The target is a Fis family transcriptional regulator from Paraburkholderia.

Target sequence: MLLPLPAATVRALSLESHTALAAVIAGHATAPVVNRLFKTLYLTWFLQQGMGELPETEAFRSAEAALMLCSRCVREGREWRLAEAGRVALCHILALNDHLLACAPAHCHAEATRRLRKLATSRALGASSDLP

Starting antibody Fv, numbered sequentially along each chain: VH: EVQLQESGPSLVKPSQTLSLTCSVTGDSITRYSWSWIRKFPGNKLEYMGYIYNSEYTYYHPSLKSRISITRDTSKNQHYLQLSSVTTEDTATYYCANFGGSYWGEGTLVTVSA VL: DIVLTQSPATLSVTPGDSVSLSCRASQSIGSLLHWYQQKSHESPRLLIKYASILLSGIPSRFSGSGSGTDFTLSINSVETEDFGMYFCQQVSGDLRTFGGGTKLEIK

In silico complex, binder last:
Amino acid sequence: MLLPLPAATVRALSLESHTALAAVIAGHATAPVVNRLFKTLYLTWFLQQGMGELPETEAFRSAEAALMLCSRCVREGREWRLAEAGRVALCHILALNDHLLACAPAHCHAEATRRLRKLATSRALGASSDLP
Amino acid sequence: EVQLQESGPSLVKPSQTLSLTCSVTGDSITRYSWSWIRKFPGNKLEYMGYIYNSEYTYYHPSLKSRISITRDTSKNQHYLQLSSVTTEDTATYYCANFGGSYWGEGTLVTVSA
Amino acid sequence: DIVLTQSPATLSVTPGDSVSLSCRASQSIGSLLHWYQQKSHESPRLLIKYASILLSGIPSRFSGSGSGTDFTLSINSVETEDFGMYFCQQVSGDLRTFGGGTKLEIK
């Protein structure tokens, strides 16, 4: 039998991601908030692969671009607002993440996490062959 | 673009093992999860089983004693084996990605003496 | 096991009509339902995932709604290429069961 993620874990992961996005939309982006959203973005990408869904490349690229700009502005201390296209893409990715977490077996989540760690170790974020 | 194609015999005798290959082009099969589905005469679809990118498998309980789904990463292929077939296994067999957004063309397999 | 019951079994319409196809699950599955179209001699084509998310490239006349146990696929202004079989699939349980299908045919 394929064990699902515990419901409490799914709710916690979803709450963390949606809270982080709300903070960015409200203009309260910080490095930890942006890092949370990057983790969610890349975890969603790998989880799509593990769940057999082919990636939503356009939404992913738009969301990634928005987070990269946000991260740069946070590092430089510049004021920044999330553009509408970035907001739409991030909302879509978080909604997709919620759907995937609701049906993903625990081993799929573990594999996606392993691939996320491998990507971080290779220091090839954004340029990895595992990403668009 | 990821593309799938089934191959294998179109006629199998009762009690033999049905062996089908799904050839995948456009990306590595290790990134995704893959499934086998069959359509019986009368338009009934059955999800036979699947192999995750973690290599865990799931099989339909009615098939569990005689089904195997495996993959060969060097050939970028995944396989269905169904042993001890009967005429009730006559169907069109499809490979697909797990989420169902891409399907092979399907291959009709007839089980007949 | 989760059983999906599709109704009606056959729906006869004239091009231009708007139709709704029903899928009922034997237990709550949240929004974890997909809709497929299959025309004669073709492979199934995923139209809608997670009850309401339209796949890229699917015409906007298709839409999905529902949650829990009752789900609907709607086609506004049926076109001649829309005739064929429609299947729902639950993705809540490991069996990922298909419904029995609805045949959409020309009147």

Nothing here was measured: every structure and every effect on binding is a computed prediction.

## Variant 1: heavy-chain 31, 97 and 99

With heavy-chain R to E at position 31, N to H at 97 and G to V at 99, this variant should bind less avidly than the starting design, our reference. In that design, R31 forms a salt bridge with target D130, while N97 and G99 hydrogen-bond to the target backbone at M51 and G52. Charge reversal or crowding could hurt, but the variant has no reliable pose to inspect.

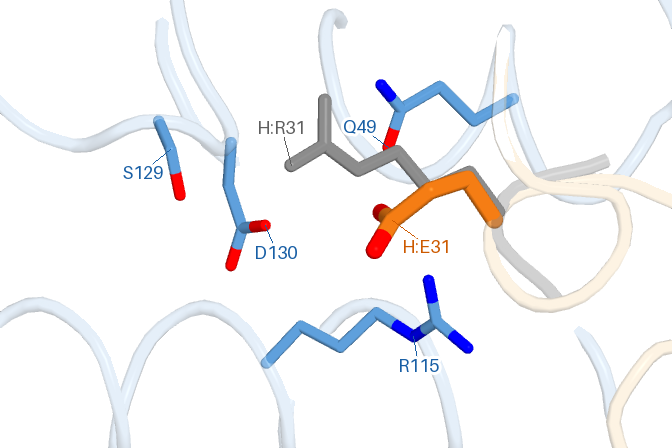
Heavy-chain R to E at position 31, overlaid on the earlier pose near target R115 and D130, with the old side chain gray, the new orange and target residues blue. In every panel, a dashed line is a polar contact in that particular model; the discussion ignores those that don't recur across predictions.

## Variant 2: heavy-chain 52 and 102

Replacing heavy-chain Y with Q at position 52 and Y with I at 102 is predicted to be detrimental to binding. Y52 rests against target L2, P105, H107 and C108, and Y102 against target L54. The variant cannot be placed confidently, but losing the broadly packed ring at 52 is a plausible cost.

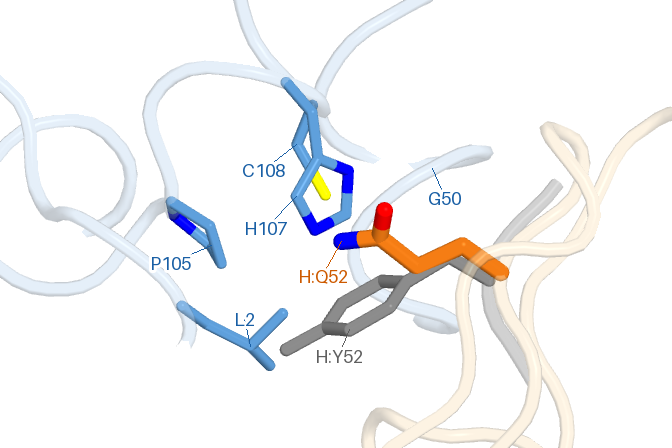
Heavy-chain Y to Q at position 52, overlaid on the earlier pose near target L2, P105 and H107.

## Variant 3: heavy-chain 33 and 56

With heavy-chain S to Q at position 33 and Y to Q at 56, predicted recognition of the target is poorer. S33 hydrogen-bonds to the backbone of target G50, and Y56 lies against target H107. Glutamine may be too long for the first role and lacks a ring for the second, though the new pose is uncertain.

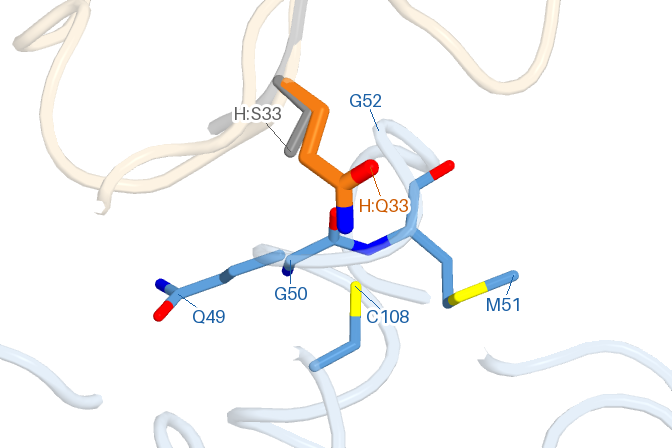
Heavy-chain S to Q at position 33, overlaid on the earlier pose near target G50 and M51.

## Variant 4: heavy-chain 54 and 58

Heavy-chain S to Y at position 54 and Y to M at 58 are expected to cost affinity. S54 hydrogen-bonds to target H107 beside E111, and Y58 contacts target L2. A bulky ring may not fit at 54, but no dependable pose emerges to check this. The starting design remains the reference.

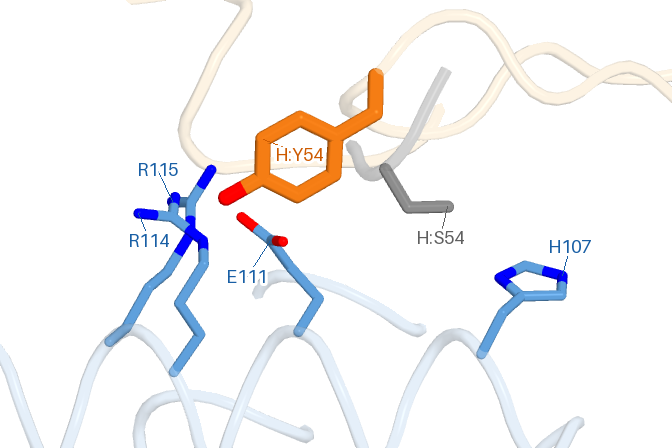
Heavy-chain S to Y at position 54, overlaid on the earlier pose near target H107 and E111.

## Variant 5: heavy-chain 30, 32 and 54

Combining heavy-chain T to D at position 30, Y to I at 32 and S to G at 54 should give far more avid binding, and this becomes the reference. The old residues touch target R115, Q49 and H107/E111 respectively, yet none of their successors makes a steady contact.

Heavy-chain Y52 also loses target P105, but light-chain L32, Y50 and I53 gain packing against target H99, C103 and H92 respectively. Trimming the heavy chain may let the light chain settle against this helix, though no single replacement can be credited.

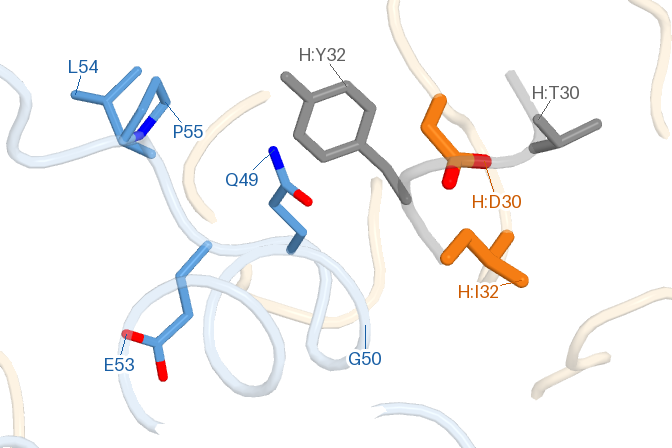
Heavy-chain Y to I at position 32 and T to D at 30, with target Q49, G50 and E53.

## Variant 6: heavy-chain 32 and 102

Heavy-chain I to V at position 32 and Y to Q at 102 are predicted to benefit binding, and both are carried forward. V32 grazes target Q49, G50 and G52, where I32 had no steady contact, while Q102 only brushes the target L54 that Y102 leaned on.

Heavy-chain S33 gains a backbone hydrogen bond with target G50, and Y52 reaches target E111. Smaller side chains may allow a closer fit, even though heavy-chain R31 now approaches the like-charged target R115.

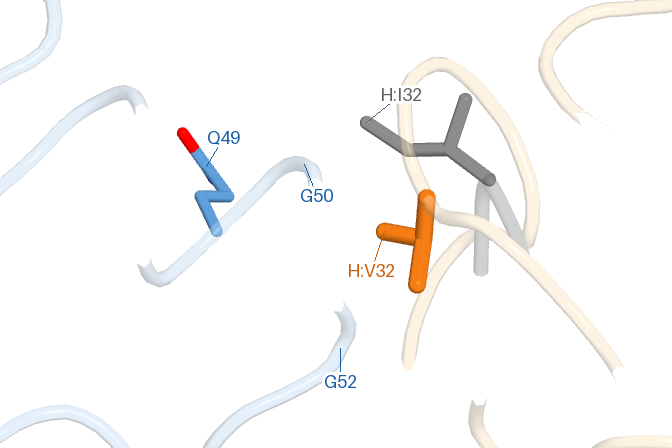
Heavy-chain I to V at position 32, with target Q49, G50 and G52.

## Variant 7: heavy-chain 31 and light-chain 50

With heavy-chain R to L at position 31 and light-chain Y to K at 50, modelled recognition is much poorer. The first replacement removes a positive charge near target R115 and K118, which ought to help. The second removes a tyrosine that hydrogen-bonds to target E53 and packs against L96, H99 and C103. That loss is the likelier cause, although the pose is unresolved.

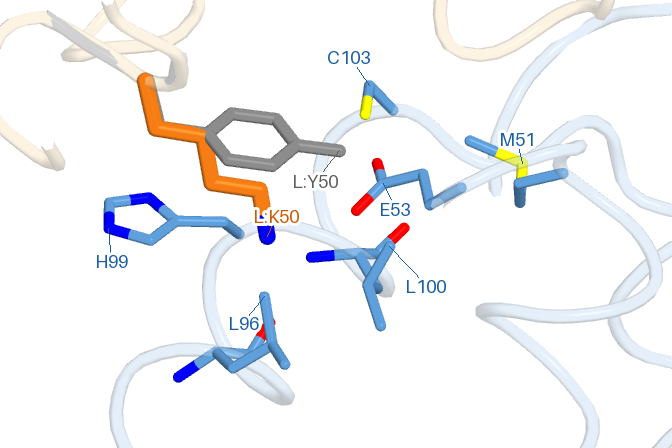
Light-chain Y to K at position 50, overlaid on the earlier pose near target E53, L96 and H99.

## Variant 8: heavy-chain 97 and light-chain 31

The variant with heavy-chain N to S at position 97 and light-chain S to Q at 31 is expected to gain affinity, and becomes the reference. S97 keeps the hydrogen bond to the backbone of target G52, and the longer Q31 packs against target H99, which serine scarcely reached.

In the heavy chain, S101 gains a hydrogen bond to target G52 as G99 loses one, Y52 leaves target G50, and R31 forms a salt bridge with target E111. Either replacement could drive the improvement.

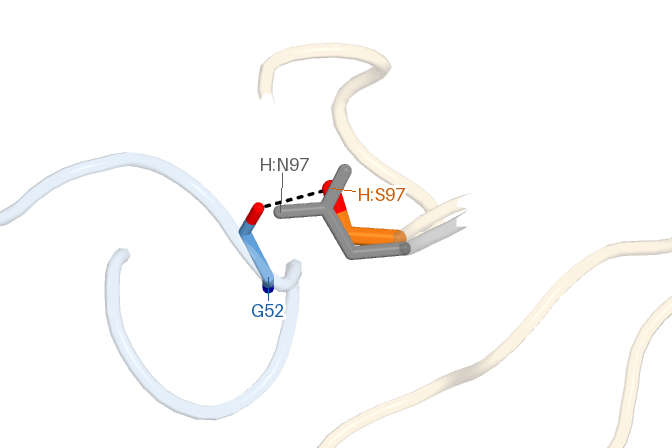
Heavy-chain N to S at position 97, with target G52.

## Variant 9: heavy-chain 98, light-chain 31 and 49

With heavy-chain F to M at position 98, light-chain Q to L at 31 and light-chain K to Y at 49, binding should be far less avid than the reference's. F98 packs against target M51 and P105, Q31 meets target H99, and K49 forms salt bridges with target E53 and E56. No credible pose results, but tyrosine cannot replace that charge pairing.

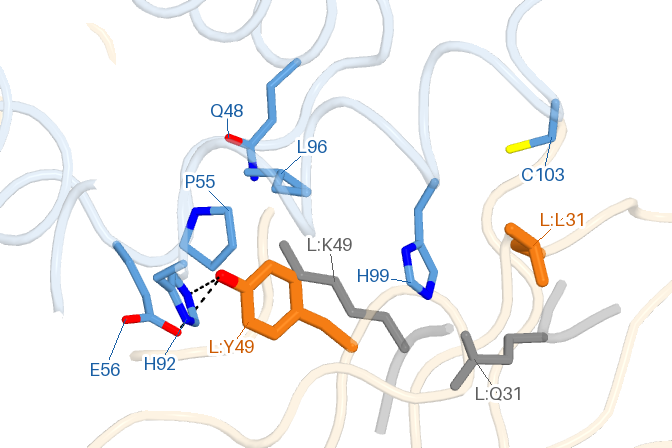
Light-chain K to Y at position 49 and Q to L at 31, with target E56 and H99.

## Variant 10: heavy-chain 99 and light-chain 50

Heavy-chain G to N at position 99 and light-chain Y to P at 50 are predicted to be highly detrimental. G99 bonds backbone to backbone with target M51, an approach that a side chain may obstruct. Proline supplies neither the hydroxyl Y50 offers target E53 nor its broad packing surface. Without a trustworthy pose, both explanations remain inferences.

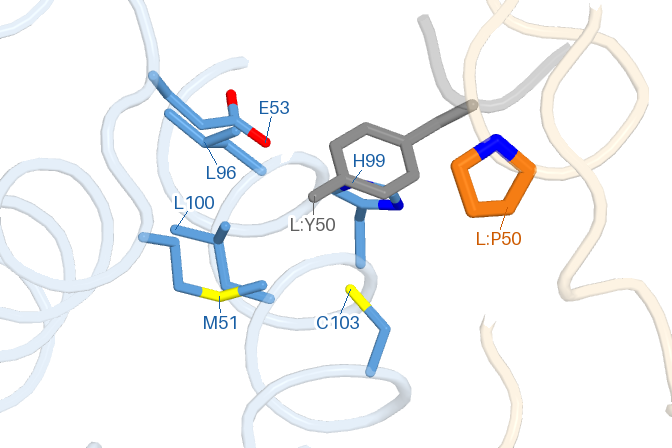
Light-chain Y to P at position 50, with target E53, L96, H99 and C103.

## Variant 11: heavy-chain 32 and 98

With heavy-chain V to Y at position 32 and F to L at 98, predicted recognition is poorer. Y32 packs against target Q49 and G52 more fully than valine does, while L98 keeps target M51 but loses P105. The salt bridge from heavy-chain R31 to target E111 also disappears. Extra contact at 32 apparently does not offset these losses.

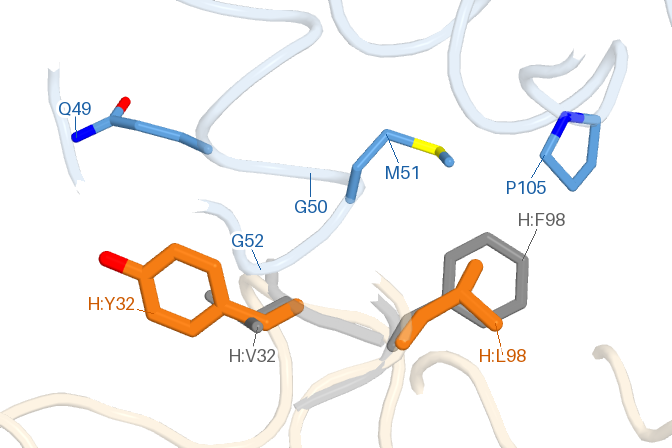
Heavy-chain V to Y at position 32 and F to L at 98, with target Q49, M51 and P105.

## Variant 12: heavy-chain 52 and light-chain 53

Heavy-chain Y to K at position 52 and light-chain I to P at 53 are expected to cost a great deal of affinity. Y52 lies against target H107 and E111, and I53 against target H92. The variant's placement is uncertain, but lysine gives up aromatic packing and proline may distort the light-chain loop.

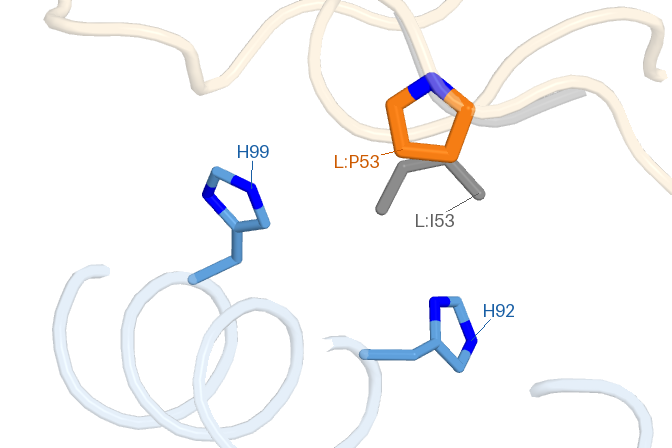
Light-chain I to P at position 53, overlaid on the earlier pose near target H92 and H99.

## Variant 13: heavy-chain 32 and light-chain 32

With heavy-chain V to T at position 32 and light-chain L to D at 32, the variant should bind less avidly than the reference. T32 adds hydrogen bonds to the target backbone at Q49, G50 and G52, and light-chain G93 and D94 gain bonds to target C103 and L2. Heavy-chain R31 trades target E111 for D130.

However, D32 keeps only target C103 of the A102/C103 pair that leucine covered, and light-chain Y50 loses target L96. Placing a charge on this nonpolar patch may cost more than the new bonds return.

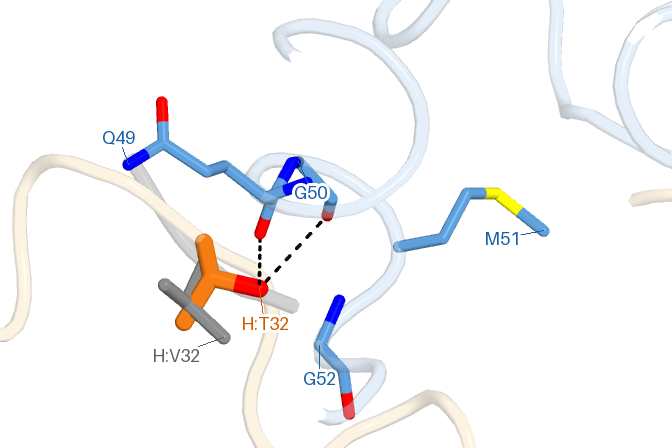
Heavy-chain V to T at position 32, with target Q49, G50 and G52.

## Variant 14: heavy-chain 33 and 50

Heavy-chain S to K at position 33 and Y to W at 50 are predicted to harm binding severely. The pose shifts: K33 bonds to target G52 instead of G50, and W50 lacks tyrosine's contact with target H107. Heavy-chain Y52 loses target H107 and E111, and R31 loses its salt bridge. The larger residues probably displace the binder, and new packing by heavy-chain V2 and V32 does not compensate.

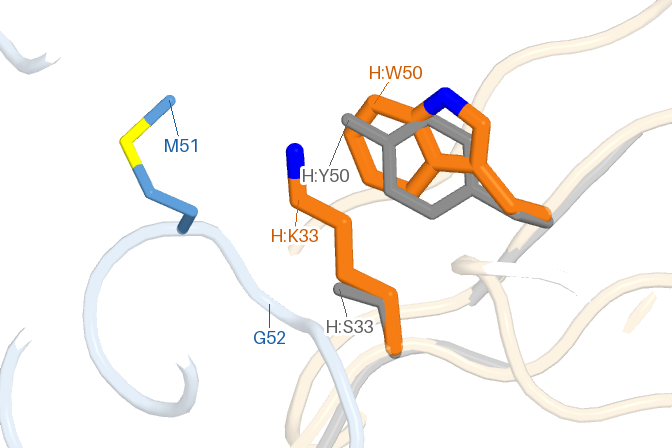
Heavy-chain S to K at position 33 and Y to W at 50, with the old binder overlaid on the new pose near target M51 and G52.

## What the predictions favor

The best design is variant 8, with a confidently modelled interface and far better predicted binding than the start. It carries heavy-chain D30, V32, G54, S97 and Q102, plus light-chain Q31.

Final sequence: VH: EVQLQESGPSLVKPSQTLSLTCSVTGDSIDRVSWSWIRKFPGNKLEYMGYIYNGEYTYYHPSLKSRISITRDTSKNQHYLQLSSVTTEDTATYYCASFGGSQWGEGTLVTVSA VL: DIVLTQSPATLSVTPGDSVSLSCRASQSIGQLLHWYQQKSHESPRLLIKYASILLSGIPSRFSGSGSGTDFTLSINSVETEDFGMYFCQQVSGDLRTFGGGTKLEIK

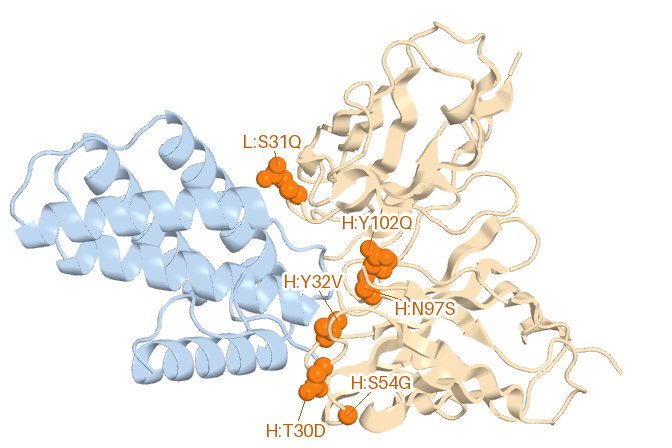
The final complex, with the target pale blue, the binder pale orange and side chains differing from the start as orange spheres.

Since every variant combines replacements, preferences at individual positions are tentative. Along target G50 to L54, the predictions favor small heavy-chain residues that hydrogen-bond to the backbone: S33, S97, G99 and S101, with a compact V32 nearby. They favor aromatic rings at heavy-chain 50, 52 and 56 around target H107, at 58 against target L2, and at 98 against target M51 and P105.

The target helix from H92 to C103 suits uncharged packing by light-chain Q31, L32, Y50 and I53. The target's acids suit positive partners: light-chain K49 for E53 and E56, and heavy-chain R31 for E111.

The predictions argue against enlarging heavy-chain 33, 54 or 99, removing the contacting rings, charging light-chain 32, or putting proline at light-chain 50 or 53. Extra hydrogen bonds are a poor bargain when they come with lost packing.